The target is an HTH hxlR-type domain-containing protein from the Bacteroidota/Chlorobiota group, possibly just one domain of it. Its site combines a helical face, rich in arginine and lysine, with neighboring strands and a proline-rich loop.

Target: MRKESSTNLENEVQINASCGMAYTLDLIGGRWKPTILWRLLNYGSLRYSKLRKSMPNVSERILILQLRELENDGLVNRMIYPEVPPRVEYKLTELGLRLEPVLRLLSDWGDANRPTGD

Starting binder, a 67-residue minibinder: MTEEQKELLKELEEIAEKYSVDDMMDFLQVYADPEDDELFEKMEKIIKEQFKKNYGDEEYEEFFENV

Predicted starting complex, target first:
Amino acid sequence: MRKESSTNLENEVQINASCGMAYTLDLIGGRWKPTILWRLLNYGSLRYSKLRKSMPNVSERILILQLRELENDGLVNRMIYPEVPPRVEYKLTELGLRLEPVLRLLSDWGDANRPTGD
Amino acid sequence: MTEEQKELLKELEEIAEKYSVDDMMDFLQVYADPEDDELFEKMEKIIKEQFKKNYGDEEYEEFFENV
Repeated sequence: MRKESSTNLENEVQINASCGMAYTLDLIGGRWKPTILWRLLNYGSLRYSKLRKSMPNVSERILILQLRELENDGLVNRMIYPEVPPRVEYKLTELGLRLEPVLRLLSDWGDANRPTGD
Repeated sequence: MTEEQKELLKELEEIAEKYSVDDMMDFLQVYADPEDDELFEKMEKIIKEQFKKNYGDEEYEEFFENV
């Protein structure tokens, strides 16, 4: 639930109005969303627990919130299989798959420039 | 907490007895609203306790306390 704050609303309008980079970062920015998308691109679909285990520096609460935002934005599908207990998997949507060239360029740049040797 | 939420906690404890921590995490993902602090925190506590029981203190600390 959004609490009333004139500063928060003004910041959102400025970011969205400024450029395509601002829009893209609003949609997929931060440490977690590009990493989630990259993992799903590379593995196709992943069980929630397997995705969580591949990202040990994120909490359950944060990861779930990030995944909900990606689902609400139409970039991932949440698949609930009606087993007992239920099993949850995530995969990229068609729209999410269109991010592949962007994510690959980000990964390539990181590989070329990180200090642990590319 | 509602009666339905209390039943969810009981069901999660039953999953802990019969299934895996991975199954418990999926259950959390389906039924817990991360903005409903009471239910989420109680489910997460159950999962963390089962994880520690299954894998020990060192693995628990590496997985949960380094985030």

Every structure and effect described here is predicted by computer, not measured. Each round mutates the best design so far, called the parent.

Q: In round 1, is the Leu28Tyr/Phe40Glu/Glu41Gln variant predicted to outperform the parent at binding?

A: No, it underperforms. In the binder's third helix, Phe40 lies against target Glu60, Arg61 and Ile64, while Glu41 grazes Arg61. Neither replacement holds a steady contact, though Tyr28 in the second helix still meets target Ile64. Trading an aromatic ring for an acid near target Glu60 may hurt, but the three mutations cannot be separated here.

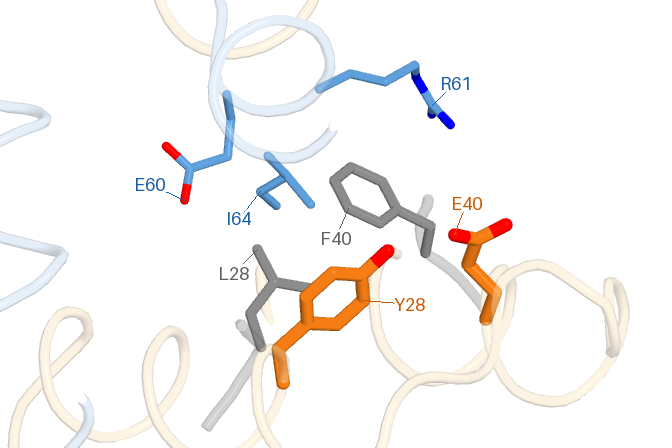
Phe40Glu and Leu28Tyr near target Glu60, Arg61 and Ile64, with old side chains gray, new ones orange and target residues blue. These views use one predicted model apiece and draw its polar contacts as dashes; only those that persist from model to model count as bonds in the text.

Q: In round 2, does Asp26Met cost any predicted binding?

A: Yes, a great deal. Binder Asp26, in the second helix, forms a salt bridge with target Arg47 and a hydrogen bond to the backbone of target Val88. With methionine, the binder cannot be placed reliably on the target. The likely reason is that a greasy side chain can replace neither polar link.

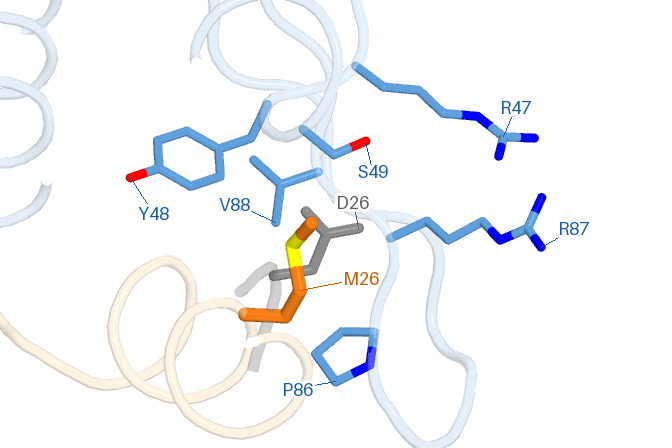
Asp26Met with target Arg47, Tyr48, Ser49, Pro86, Arg87 and Val88.

Q: In round 3, is the Val30Ile variant expected to bind worse than the parent?

A: No, better, and it becomes the parent. Binder Val30, in the second helix, touches only target Pro86, whereas isoleucine also reaches target Ile80 and Val88. Its extra carbon seems to fill out this hydrophobic patch. Binder Met25 also gains contact with target Arg52.

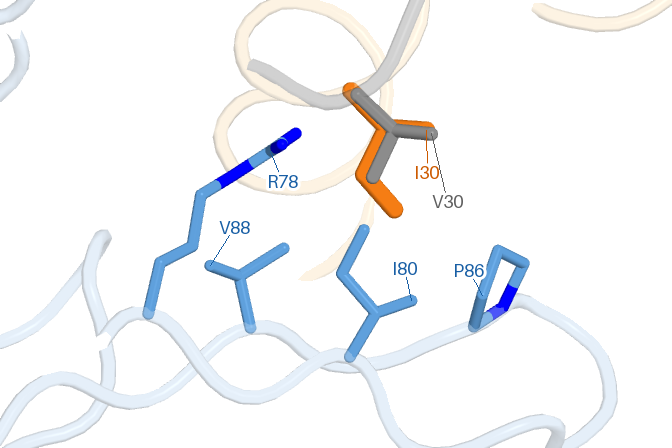
Val30Ile with target Arg78, Ile80, Pro86 and Val88.

Q: In round 4, does the Asp33Asn variant outperform the parent in modelled binding?

A: No, they perform alike, so the parent stays. Binder Asp33, in a loop, only brushes target Arg68, and asparagine hydrogen-bonds to it. The new bond may simply offset the lost charge attraction.

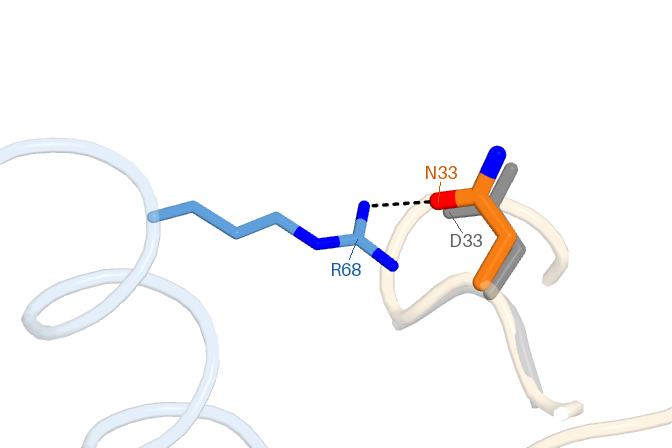
Asp33Asn with target Arg68.

Q: In round 5, does Ile30His cost anything in predicted binding?

A: Yes, binding is lost. Histidine still meets target Ile80 and Val88 but leaves Pro86. Nearby, binder Gln29 loses a hydrogen bond to target Arg78, and binder Met25 parts from target Arg52. A flat, polar ring probably suits this patch less well than a branched hydrocarbon.

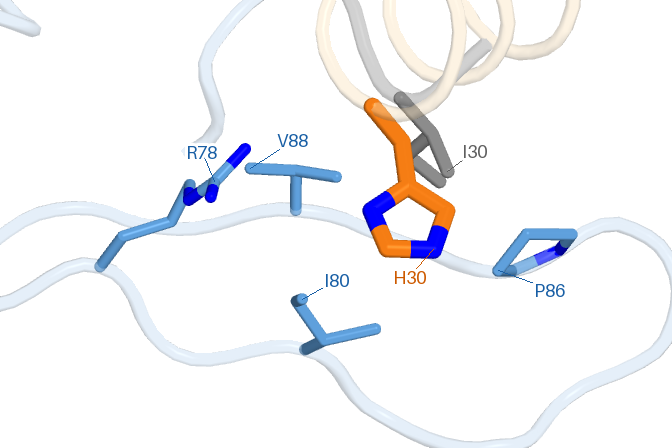
Ile30His with target Arg78, Ile80, Pro86 and Val88.

Q: In round 6, is the Phe64Tyr variant predicted to be a worse binder than the parent?

A: No, it is better, and Tyr64 is carried forward. Either ring, in the binder's fourth helix, only skims target Arg52. Binder Met25 gains contact with target Lys53, so the effect may be indirect, but the added hydroxyl has no evident partner to explain it.

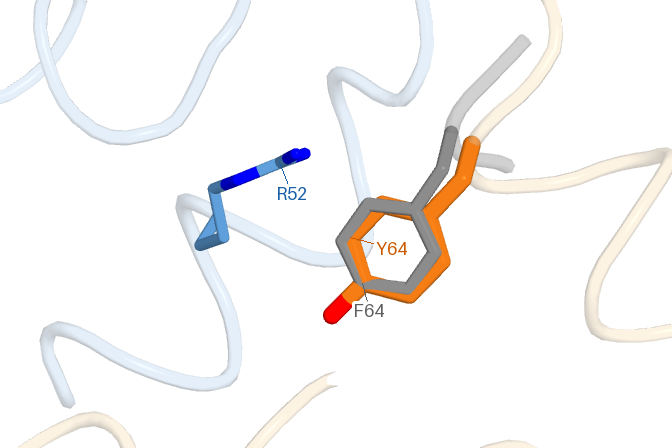
Phe64Tyr with target Arg52.

Q: In round 7, is the Met25Leu variant expected to outperform the parent?

A: No, it underperforms. Binder Met25, in the second helix, spans target Tyr48, Ser49, Arg52 and Lys53. Leucine keeps the first two and adds target Glu60 but misses both basic residues, and binder Phe63 loses target Pro56. Methionine's longer, flexible chain may reach further along this helix, at least in this parent.

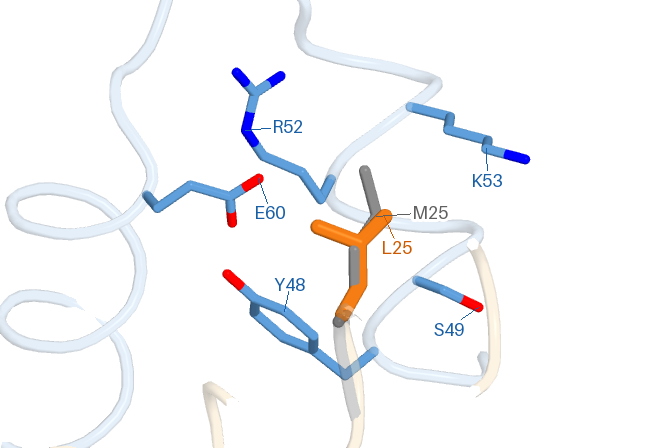
Met25Leu with target Tyr48, Ser49, Arg52, Lys53 and Glu60.

Q: In round 8, does Tyr31Leu/Pro34Tyr/Phe63Tyr carry a cost in computed binding?

A: Yes, a large one. The binder's loop residue Pro34 rests on target Ile64, Leu65 and Arg68, and its backbone hydrogen-bonds to target Arg61. Tyr34 keeps none of this, and Leu31 drops a faint contact with target Pro86. Binder Tyr63 preserves its packing and adds hydrogen bonds to the backbone of target Arg52 and Lys53. Losing the compact, rigid proline is the likeliest cause, though it is not tested alone.

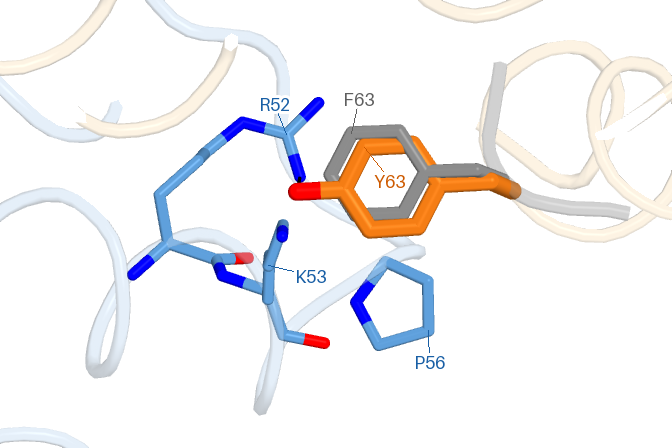
Phe63Tyr with target Arg52, Lys53 and Pro56.

Q: In round 9, is the Glu62Lys variant worse than the parent in predicted binding?

A: No, they are comparable, and Glu62 stays. This residue in the binder's fourth helix has no lasting target contact, and lysine just grazes target Pro56. It is probably too peripheral for a charge reversal to matter.

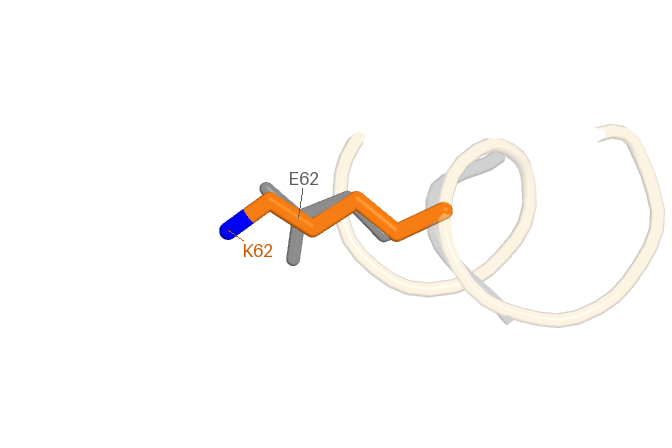
Glu62Lys, with no target residue close enough to be drawn.

Q: In round 10, does the Gln29Ala/Glu41Asn/Glu65Lys variant outperform the parent in modelled binding?

A: Yes, and all three mutations enter the parent. Alanine gives up binder Gln29's hydrogen bond to target Tyr90 but still touches target Tyr48 and Ile64, and the binder's backbone at positions 29 and 30 now bonds to target Arg78. Binder Asp26 adds a hydrogen bond to target Ser49. Binder Asn41 hydrogen-bonds to target Arg61 in place of a salt bridge, while binder position 65 stays out of contact. A smaller residue 29 may let the second helix settle closer, but no single mutation can take the credit.

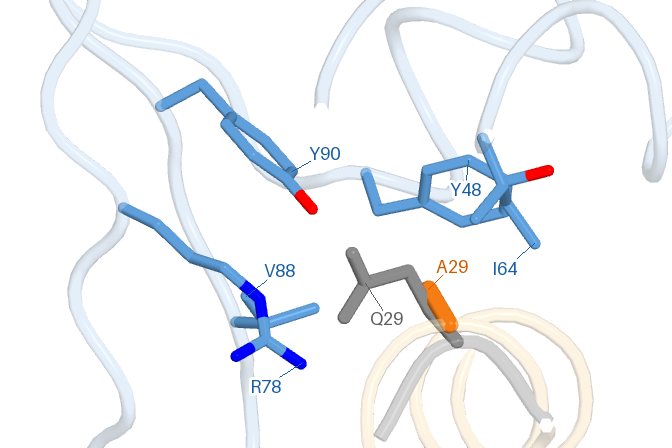
Gln29Ala with target Tyr48, Ile64, Arg78, Val88 and Tyr90.

Q: In round 11, does Val67Asp cost any predicted binding?

A: No, binding holds, and the parent is kept. The binder's terminal Val67 lies against target Val58 and Ser59, whereas aspartate hardly reaches Ser59. Binder Asn66 also slips off target Asn57, which suggests that this tail's packing contributes little.

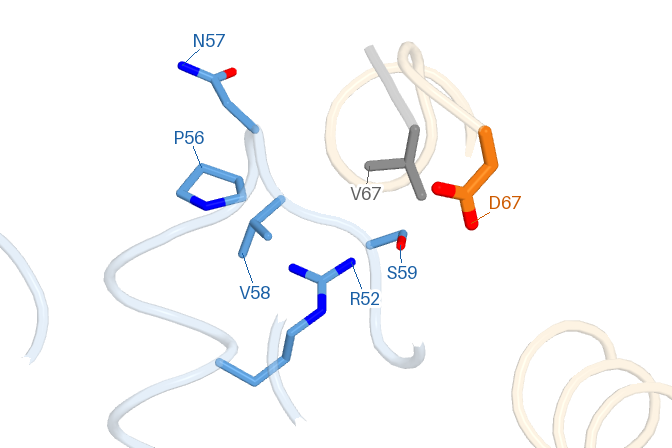
Val67Asp with target Arg52, Pro56, Asn57, Val58 and Ser59.

Q: In round 12, is the Ala29Leu variant expected to bind worse than the parent?

A: Yes, worse. Leucine adds contacts with target Val88 and Tyr90, yet the backbone bonds from binder residues 29 and 30 to target Arg78 disappear, as does binder Asp26's bond to the target Ser49 side chain. The extra bulk probably props the helix away, so touching more residues need not mean a better fit.

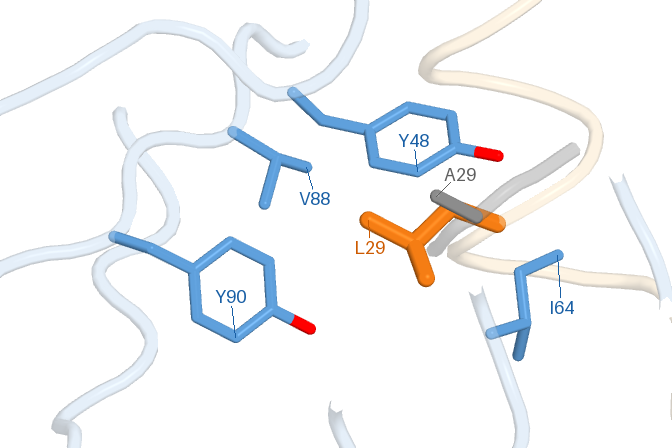
Ala29Leu with target Tyr48, Ile64, Val88 and Tyr90.

Q: In round 13, is the Asp26Tyr variant predicted to outperform the parent?

A: No, it underperforms. Tyrosine packs broadly and hydrogen-bonds to target Ser49, but forfeits the salt bridge to target Arg47 and the bonds to the backbone of target Ser49 and Val88. Binder Asp23 loses its own bridge to Arg47 too. Together with the methionine result, this suggests the spot needs a small, charged hydrogen-bond acceptor.

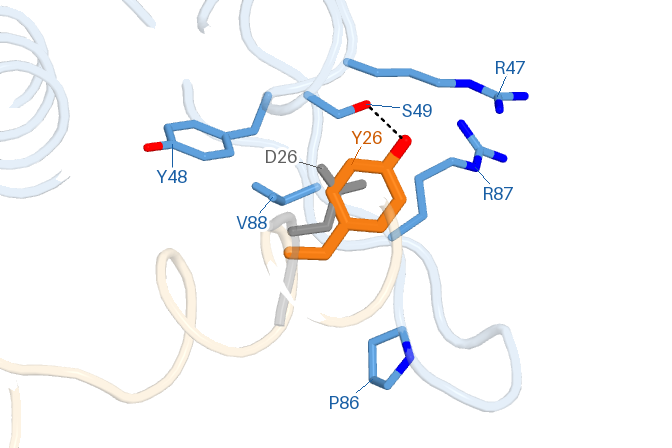
Asp26Tyr with target Arg47, Tyr48, Ser49, Pro86, Arg87 and Val88.

Q: In round 14, does Val67Asn come at a cost in computed binding?

A: No, binding holds, and Val67 stays. Asparagine trades packing on target Val58 for hydrogen bonds to the backbone of target Pro56 and Ser59. As with aspartate, the result fits a chain end that tolerates different chemistry.

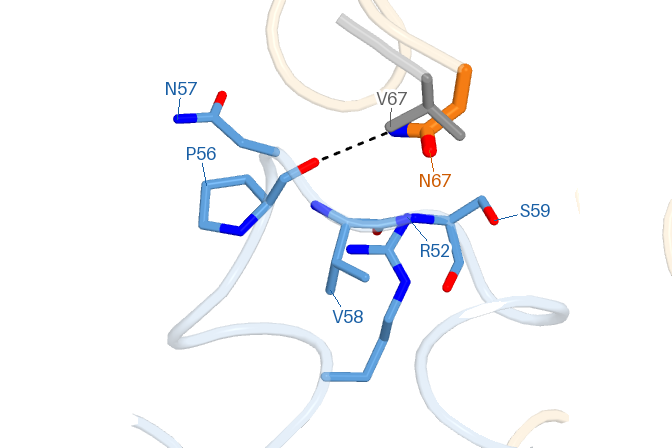
Val67Asn with target Arg52, Pro56, Asn57, Val58 and Ser59.

Q: In round 15, is the Met24Ala variant predicted to bind worse than the parent?

A: No, they are comparable, so the parent is unchanged. Although position 24 sits in the binder's second helix, neither side chain steadily touches the target. Binder Asp33 loses a salt bridge to target Arg68 without evident penalty.

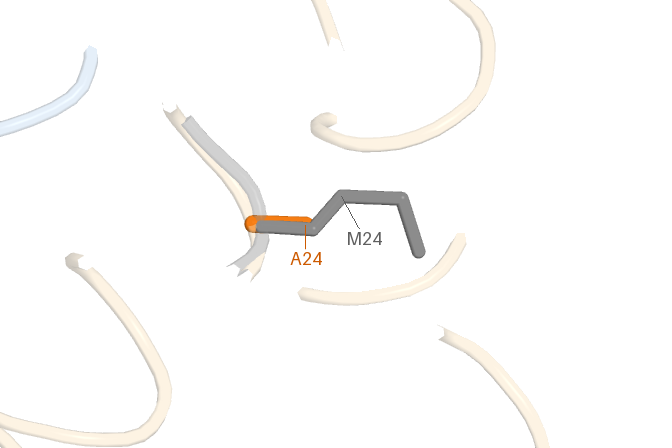
Met24Ala, with no target residue near enough to show.

Q: In round 16, does the Phe63Leu variant outperform the parent in modelled binding?

A: No, they perform alike, and Phe63 is retained. From the binder's fourth helix, leucine covers the same target Arg52, Lys53 and Pro56, while a few hydrogen bonds elsewhere come and go. A hydrophobic side chain seems sufficient here, aromatic or not.

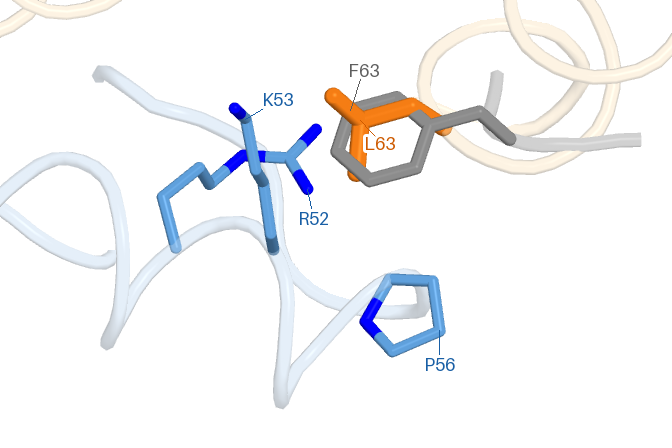
Phe63Leu with target Arg52, Lys53 and Pro56.

Q: In round 17, does Met25Leu cost the current parent any predicted binding?

A: No, binding holds, though Met25 stays. Leucine again misses target Arg52 and Lys53, and binder Phe63 again loses target Pro56. Similar losses accompanied a predicted drop in round 7, so the contacts do not explain the difference. The mutations from round 10 may make methionine's reach less important.

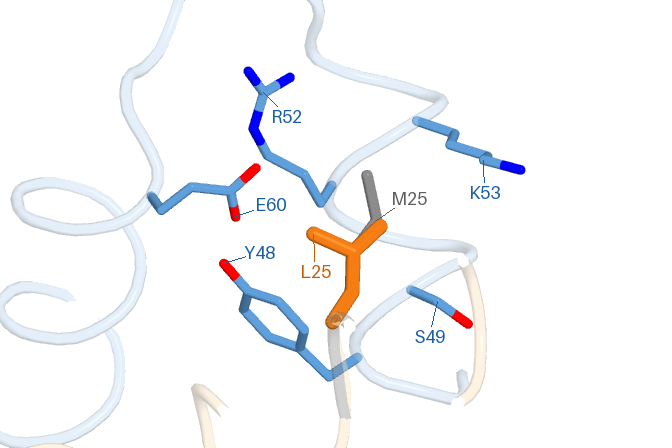
Met25Leu with target Tyr48, Ser49, Arg52, Lys53 and Glu60.

Q: In round 18, is the Leu28Tyr variant expected to bind worse than the parent?

A: Yes, worse. Tyrosine touches target Glu60 and Ile64 just as leucine does, but binder Phe40 loses target Glu60, binder Met25 loses target Lys53, and binder Asp33 loses its bridge to target Arg68. The larger ring may crowd its neighbors, and may also have contributed to the result in round 1.

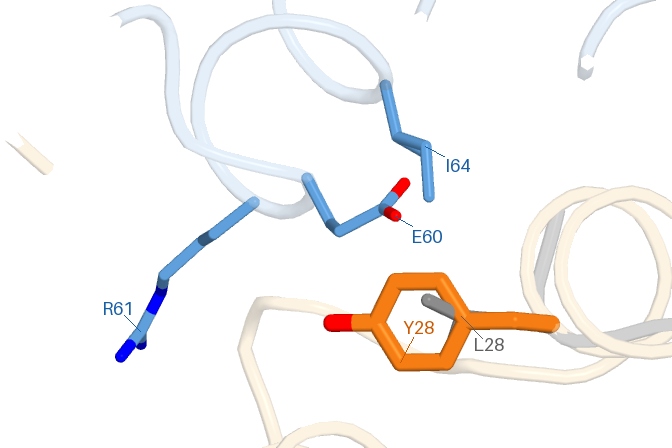
Leu28Tyr with target Glu60, Arg61 and Ile64.

The best design overall comes from round 10 and carries Gln29Ala/Val30Ile/Glu41Asn/Phe64Tyr/Glu65Lys. It is predicted to bind far better than the starting binder, with a confidently modelled interface.

Final binder: MTEEQKELLKELEEIAEKYSVDDMMDFLAIYADPEDDELFNKMEKIIKEQFKKNYGDEEYEEFYKNV

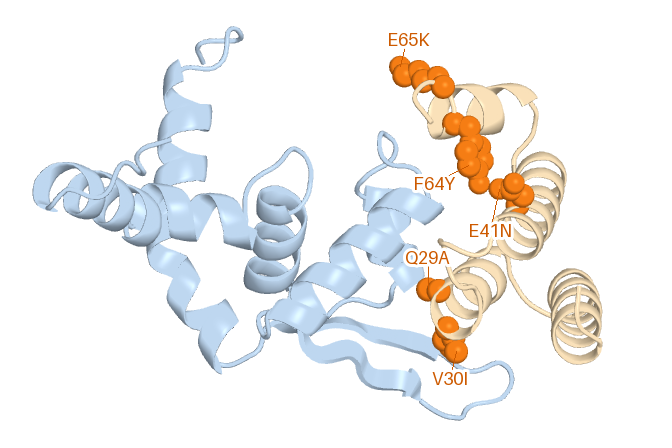
The whole final complex, with the target pale blue, the binder pale orange and side chains that differ from the start as orange spheres.

Q: What do the predictions say this target wants from a binder?

A: They favor an interface built around the binder's second helix. Position 26 wants aspartate, pairing with target Arg47 and bonding to the nearby backbone. Position 30 does best with isoleucine against target Ile80, Pro86 and Val88. Alanine at 29 beats leucine, apparently by letting the backbone approach target Arg78. Leucine suits 28, beside target Ile64, and methionine is the safer choice at 25.

Beyond that helix, the predictions favor keeping binder Pro34 and Phe40 against the target helix bearing Arg61 and Ile64, although both are changed only alongside other mutations. Binder position 63 accepts phenylalanine or leucine, and tyrosine is preferred at 64 for unclear reasons. Binder positions 24, 33, 62 and 67 tolerate the replacements tried. The changes to avoid are removing the acid at 26, adding bulk at 28 or 29, and placing a polar ring at 30.